Client: My target is a bacterial iron-sulfur cluster assembly accessory protein. The site is a short helical stretch with neighboring loops, and I have an 84-residue minibinder designed against it.

Target sequence: MPVTLTETAASEVKRILGEQSVPDGTVLRVGVKGGGCSGFSYDLNFDSETSEKDRVTDFFGVKLAIEKKFDPYLDGTVIDFVTNDLGQRGFKFTNPNVVKSCGCGSSFSV

Starting binder: SHLTPEQAREVLEEFARKMAEVWVDPEVARILRRVMGEGDLSRRKVREAAREVARRHGDNEDTVFMIFVVMLQKIMRRRGLLPQ

A model of the two together, with the target as the first chain:
Amino acid sequence: MPVTLTETAASEVKRILGEQSVPDGTVLRVGVKGGGCSGFSYDLNFDSETSEKDRVTDFFGVKLAIEKKFDPYLDGTVIDFVTNDLGQRGFKFTNPNVVKSCGCGSSFSV
Amino acid sequence: SHLTPEQAREVLEEFARKMAEVWVDPEVARILRRVMGEGDLSRRKVREAAREVARRHGDNEDTVFMIFVVMLQKIMRRRGLLPQ
């Protein structure tokens, strides 16, 4: 199952894009940083280009690009835009592949 | 190690093919086959292979290593070679 972007998250992305006067064809690029003992973190960027190394999917008019090499980690991840317990709004990743540390390399904390 | 030589070779071959596919680079498979030989799936060899692939593609070595470990574990689990 690929990565999905909720309607609420897509709306926030479109709001940000409108503020920045970005080129036509701009995509939201999702990546993974880290990979050592500190675990992985998500990386969200806007990008004007994609390649055959990318999987590109449209959600509510937002083009989402993910490098195929990240498929093992990101499969089934849902990207939402929510309000936390402190009233702060932000993007939230819910990743079914995430588990507690279990012996180096099969899991990570978000 | 609990894998037979044939099991290790089969895991390596599937792993090499899958990594070349997602990196969109046939040389990735050649690097994996060369470094890991006849199915040396040890963490030391996986790290060495990850270093070469990362250097070739300008990737972070730790990130590539973890992708490799996760993919190998998924392949081995699917083949019934690891606990669920």

Consultant: Every effect on binding here is a computed judgment of a modelled interface, so neither structures nor outcomes are measured. At the start, the binder's fourth helix lies against target F40, K69, F70, P72 and Y73. The end of its first helix meets target K68 and K69, and the following loop reaches target E52 and K53. Each trial is compared with the working design, meaning the best one so far.

Client: The first trial changes the binder from V to Y at position 24. What happens?

Consultant: Predicted binding is reduced. Binder V24 sits in a loop, resting against target E52 and K53. With tyrosine there, the binder has no reliable placement on the target. A large ring may fit poorly where a compact side chain lay.

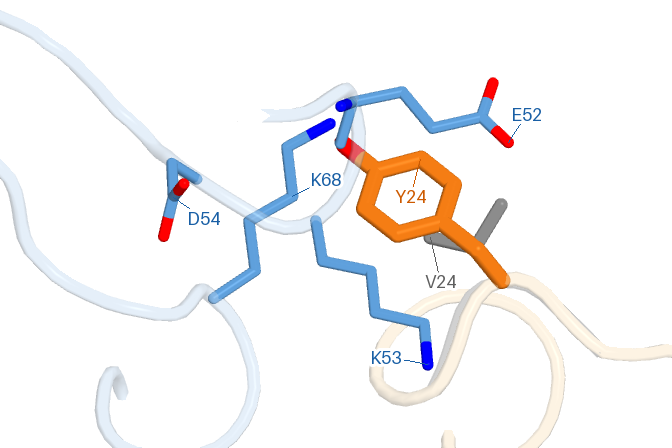
V to Y at position 24, overlaid on the earlier pose, with the old side chain gray, the new one orange, and target E52, K53, D54 and K68 blue. Only one of the repeated predictions is pictured each time, with dashes for its possible hydrogen bonds; the description keeps to bonds found in a majority of the models.

Client: What about I to F at position 67?

Consultant: The predicted effect is negative. Binder I67, in the fourth helix, nestles against target K69, F70 and Y73, and the variant's bound position is uncertain. Phenylalanine is still hydrophobic, so I infer that shape matters here too.

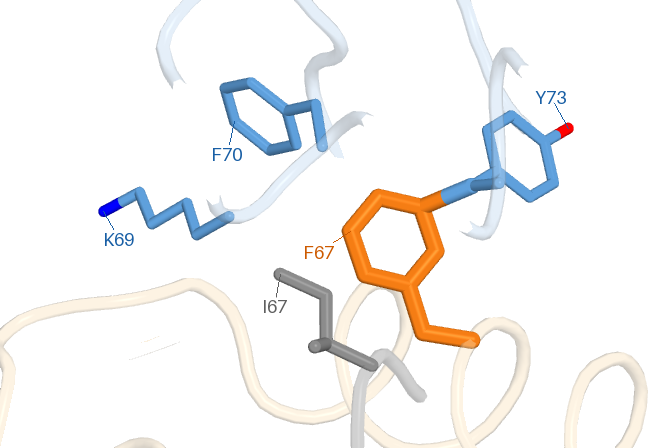
I to F at position 67, beside target K69, F70 and Y73.

Client: And V to W at position 24?

Consultant: Computed binding goes down. Valine's fit against target E52 and K53 gives way to a complex that cannot be modelled with confidence. Taken with tyrosine, this suggests that the loop position tolerates bulky aromatics poorly.

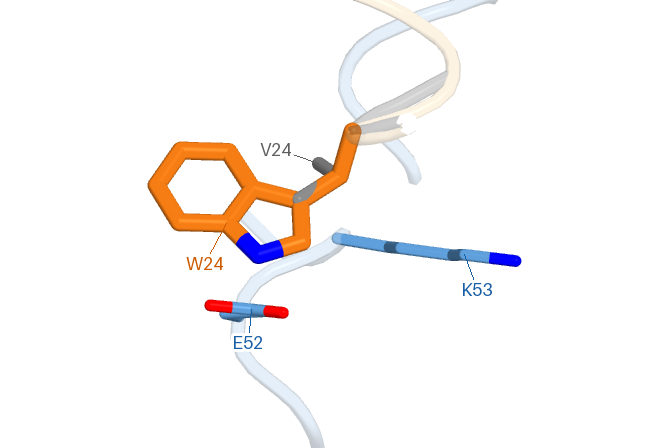
V to W at position 24, overlaid on the earlier pose, with target E52 and K53.

Client: How does I to Q at position 67 fare?

Consultant: It is predicted to be harmful. No dependable arrangement replaces the isoleucine's packing against target K69, F70 and Y73. A polar amide is probably a poor partner for those aromatic rings, since burying it costs hydrogen bonds to water.

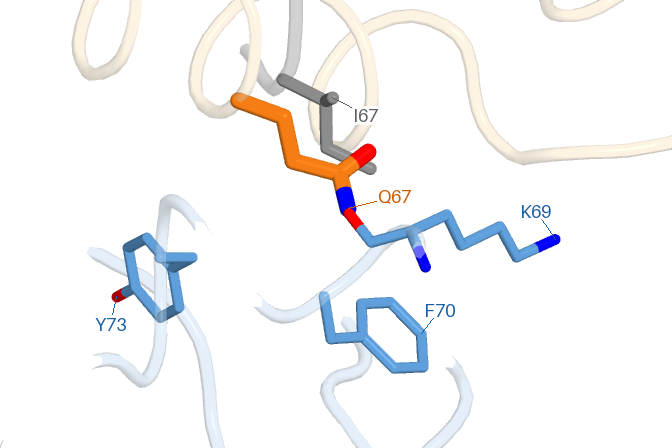
I to Q at position 67, with target K69, F70 and Y73.

Client: What does V to L at position 22 do?

Consultant: Predicted affinity falls. Binder V22, in the first helix, leans on target K68 and K69, while the leucine variant finds no convincing pose. A longer hydrophobic branch may be awkward against this stretch, though there are no new contacts to confirm that.

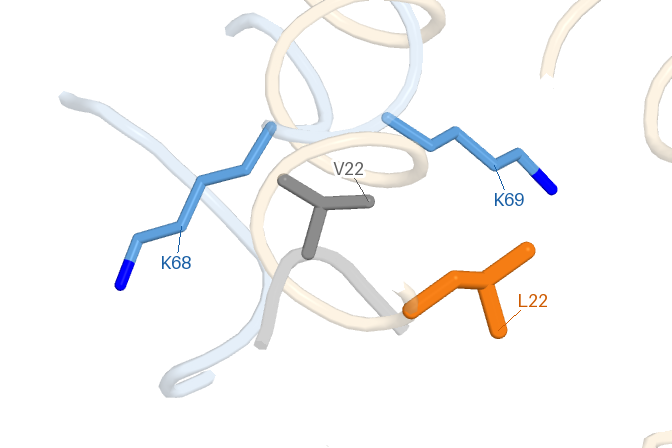
V to L at position 22, overlaid on the earlier pose, with target K68 and K69.

Client: Next is M to I at position 66.

Consultant: Predicted binding is reduced. Binder M66 extends from the fourth helix to target F40 and Y73, and with isoleucine the docking becomes uncertain. Methionine is flexible and its sulfur sits well against aromatic rings, so a shorter, stiffer side chain may be unable to follow the same path.

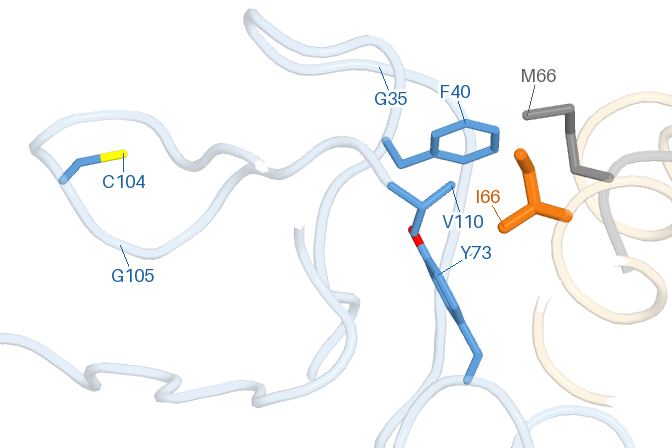
M to I at position 66, with target residues including G35, F40 and Y73.

Client: And V to Y at position 70?

Consultant: This has a negative predicted effect. Binder V70, also in the fourth helix, lies against target P72 and Y73. The variant cannot be placed reliably, perhaps because tyrosine needs more room than this close contact allows. The starting sequence is still the working design.

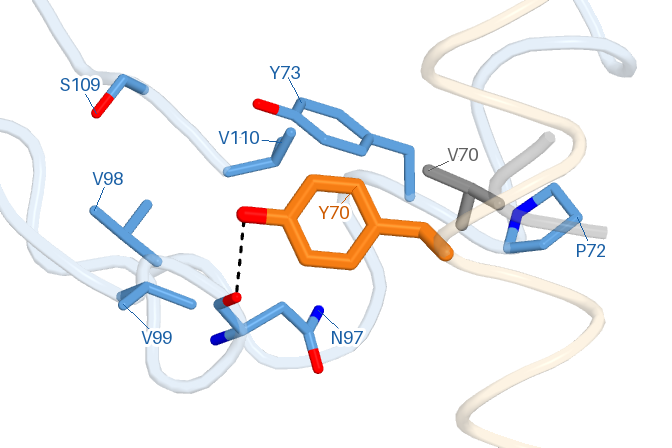
V to Y at position 70, with target residues including P72, Y73 and N97.

Client: What comes of Q to H at position 73?

Consultant: Predicted binding is improved. Neither glutamine nor histidine at this fourth-helix position keeps a steady contact with the target, so the contacts do not explain the gain. Binder H73 enters the working design.

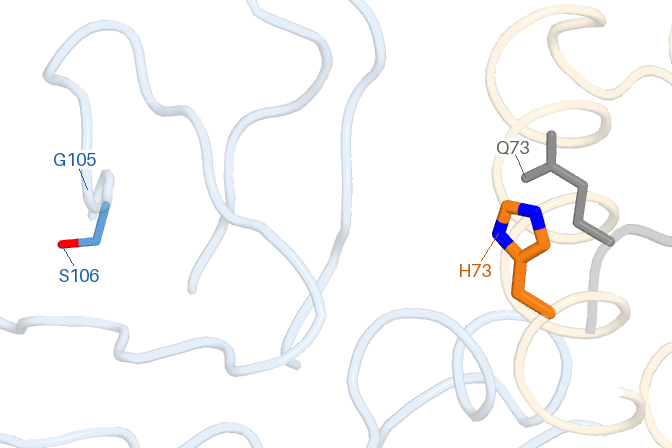
Q to H at position 73, with target G105 and S106.

Client: How about V to S at position 22?

Consultant: Predicted affinity rises. Where valine rested against target K68 and K69, serine forms a hydrogen bond from its own backbone to that of target K69. The hydroxyl is not the bonding group, so my inference is that replacing the hydrophobic branch lets the main chains meet more favorably. The working design now carries S22 and H73.

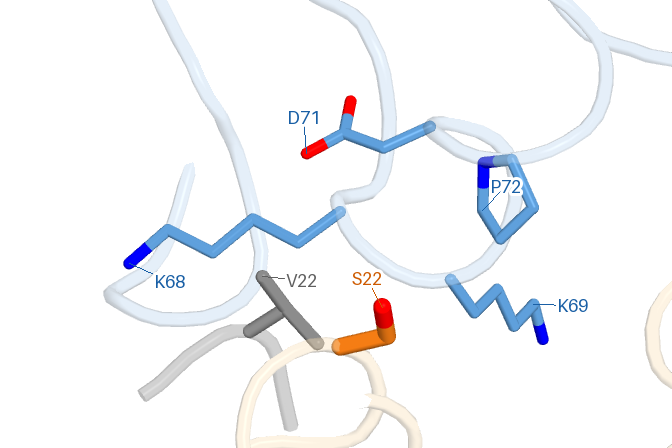
V to S at position 22, near target K68, K69, D71 and P72.

Client: The next trial combines L to W at position 41 with M to V at position 76.

Consultant: Together they are predicted to be harmful. Binder position 41, in a loop, has no lasting target contact with either side chain. Binder M76 touches target F108, and valine loses that contact. The loss could matter, but tryptophan might also disturb the binder's fold, and the two effects cannot be separated.

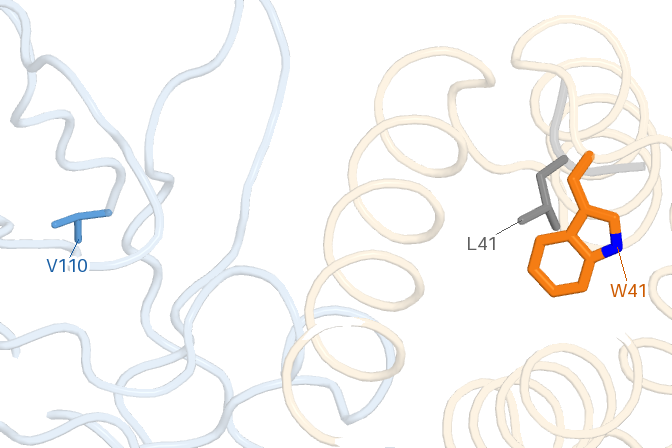
L to W at position 41, with target V110.

Client: What about R to E at position 17 with E to N at position 38?

Consultant: Predicted binding is essentially unchanged. Binder position 17 is in the first helix and 38 is in a loop, and neither engages the target before or after. That may be why the altered charges matter little. The pair is not carried forward.

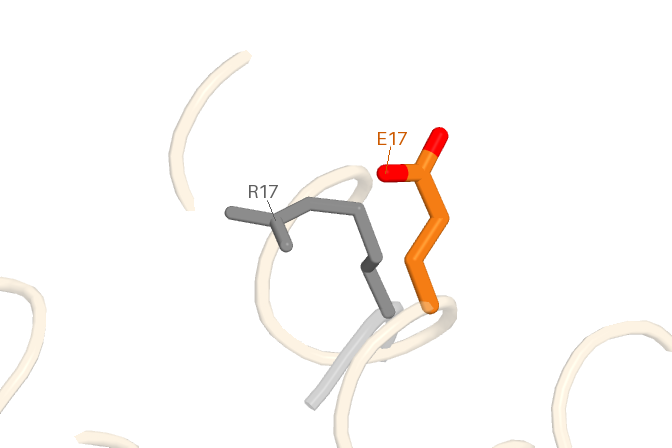
R to E at position 17, with no target residue near enough to draw.

Client: And K to L at position 74?

Consultant: Computed binding goes down sharply. Binder K74, in the fourth helix, makes a salt bridge with target D75 and hydrogen bonds to target N97 and the backbone of P72. Leucine's side chain can supply none of these, and the variant has no trustworthy pose. The lysine looks like a polar anchor.

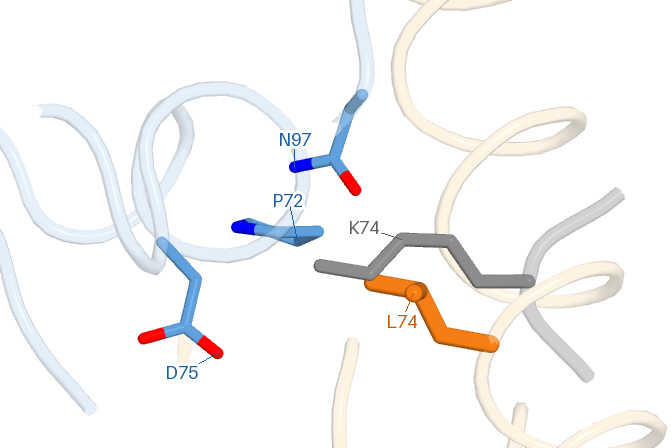
K to L at position 74, with target P72, D75 and N97.

Client: What does D to E at position 59 give?

Consultant: It is predicted to be harmless, with no clear gain. Binder D59, in a loop, forms a salt bridge with target K69. Glutamate keeps the bridge and adds some packing against that lysine, which suggests that charge matters more than length. The working design keeps D59.

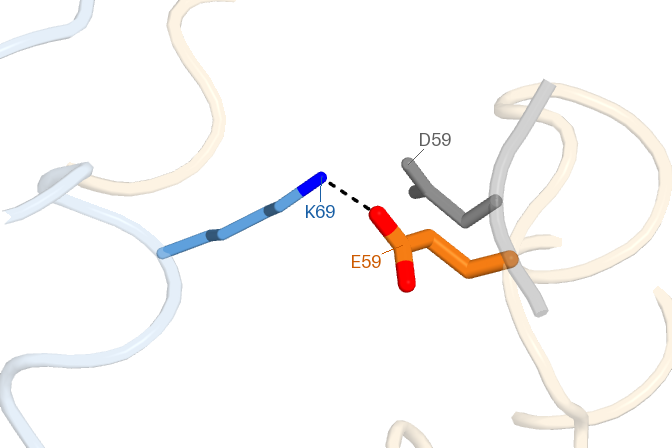
D to E at position 59, beside target K69.

Client: How about R to D at position 43?

Consultant: Predicted affinity stays about level. Binder R43, in the third helix, only grazes target G105, and aspartate makes no persistent contact. Elsewhere, binder V69 loses its contact with target F108. Neither contact seems to contribute much, and the substitution is not kept.

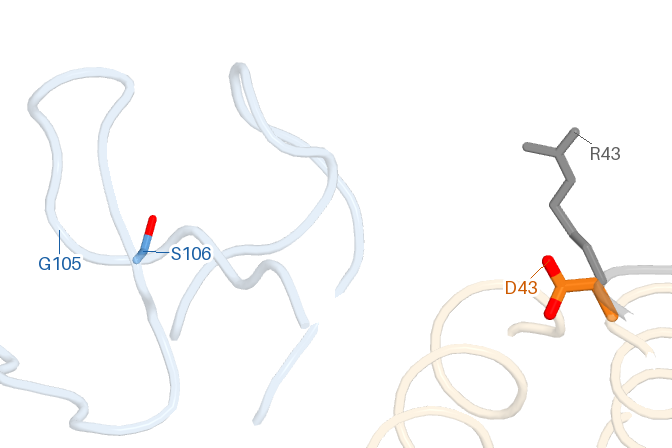
R to D at position 43, with target G105 and S106.

Client: Next are S to N at position 22 and T to I at position 63, together.

Consultant: Computed binding goes up by a large margin. Binder N22 keeps the main-chain hydrogen bond with target K69, and it also lies against target K68 and hydrogen bonds to its backbone. In the fourth helix, binder T63 gives up a hydrogen bond to the backbone of target G34, and isoleucine instead settles against target V32, K33 and F40. Binder D62 gains contact with target F40 too.

Plausibly, asparagine suits the exposed backbone while isoleucine covers a largely nonpolar patch, but neither can be credited alone. Both join H73 in the working design.

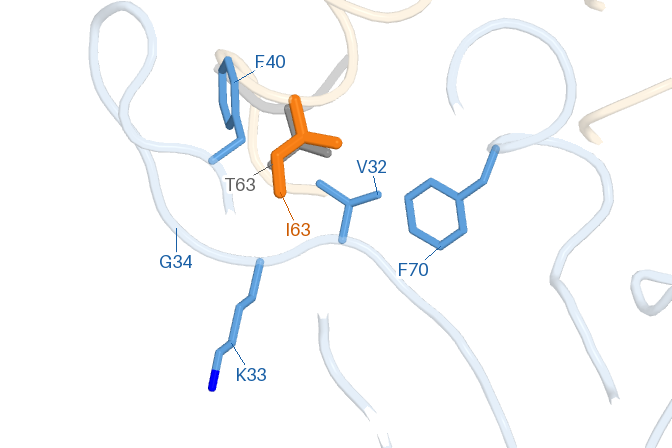
T to I at position 63, with target V32, K33, G34, F40 and F70.

Client: What happens with D to H at position 62?

Consultant: The predicted effect is about neutral. Aspartate at this fourth-helix position touches target F40, whereas histidine touches target G35. The position seems able to trade one contact for the other, and the working design retains D62.

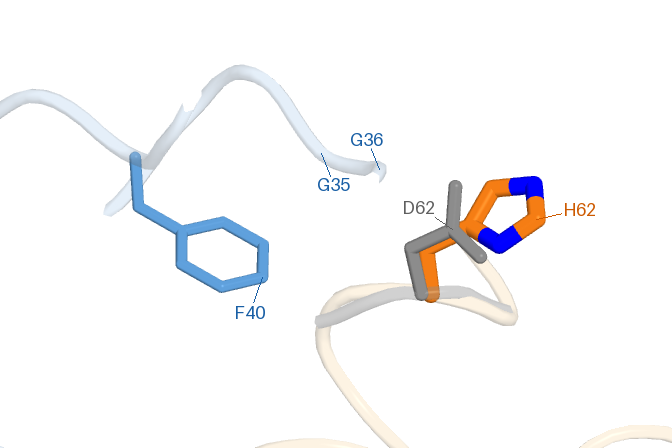
D to H at position 62, near target G35, G36 and F40.

Client: And K to L at position 74, on this working design?

Consultant: Predicted affinity falls steeply. This time leucine is modelled against target P72, but the salt bridge to target D75 and the hydrogen bonds to N97 and the P72 backbone are gone. Hydrophobic contact apparently cannot replace them, even with binder N22 and I63 present. K74 stays.

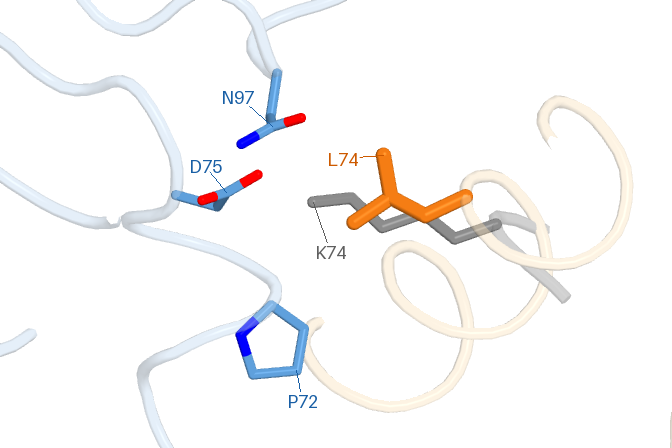
K to L at position 74, beside target P72, D75 and N97.

Client: Which design is best overall?

Consultant: The one that differs from the start by V to N at position 22, T to I at position 63 and Q to H at position 73. Its predicted binding is greatly improved, and its interface is modelled with confidence.

Final binder: SHLTPEQAREVLEEFARKMAENWVDPEVARILRRVMGEGDLSRRKVREAAREVARRHGDNEDIVFMIFVVMLHKIMRRRGLLPQ

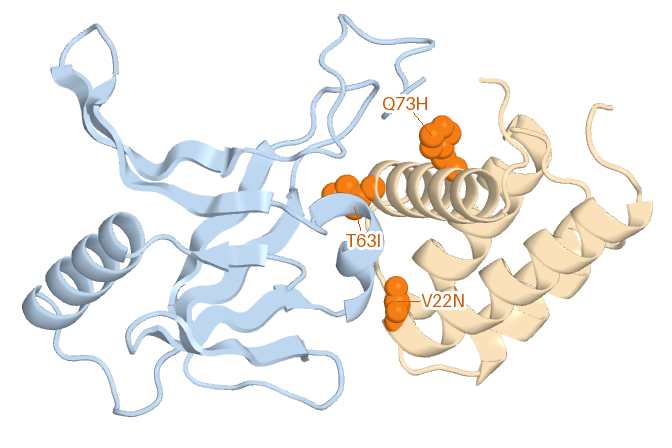
The whole final complex, with the target pale blue, the binder pale orange, and side chains that differ from the start as orange spheres.

Client: So what does this target want from a binder?

Consultant: The predictions favor a closely fitted hydrophobic face on the fourth helix. Binder I63, M66, I67, V70 and M71 cover target V32, K33, F40, F70, P72 and Y73. They prefer methionine to isoleucine at 66, isoleucine to phenylalanine or glutamine at 67, and valine to tyrosine at 70.

Around that face, they favor polar partners. Binder position 74 should stay lysine, facing target D75, N97 and the P72 backbone, and either acidic residue serves at 59, opposite target K69. At binder position 22, serine or asparagine allows backbone hydrogen bonding, although the gain with N22 is seen only alongside I63. Binder H73 is favored for reasons the contacts do not reveal.

They argue against leucine at binder position 22, large aromatics in place of the compact V24, and the pairing of W41 with V76. Above all, they disfavor trading the charged tip of binder K74 for leucine's hydrocarbon.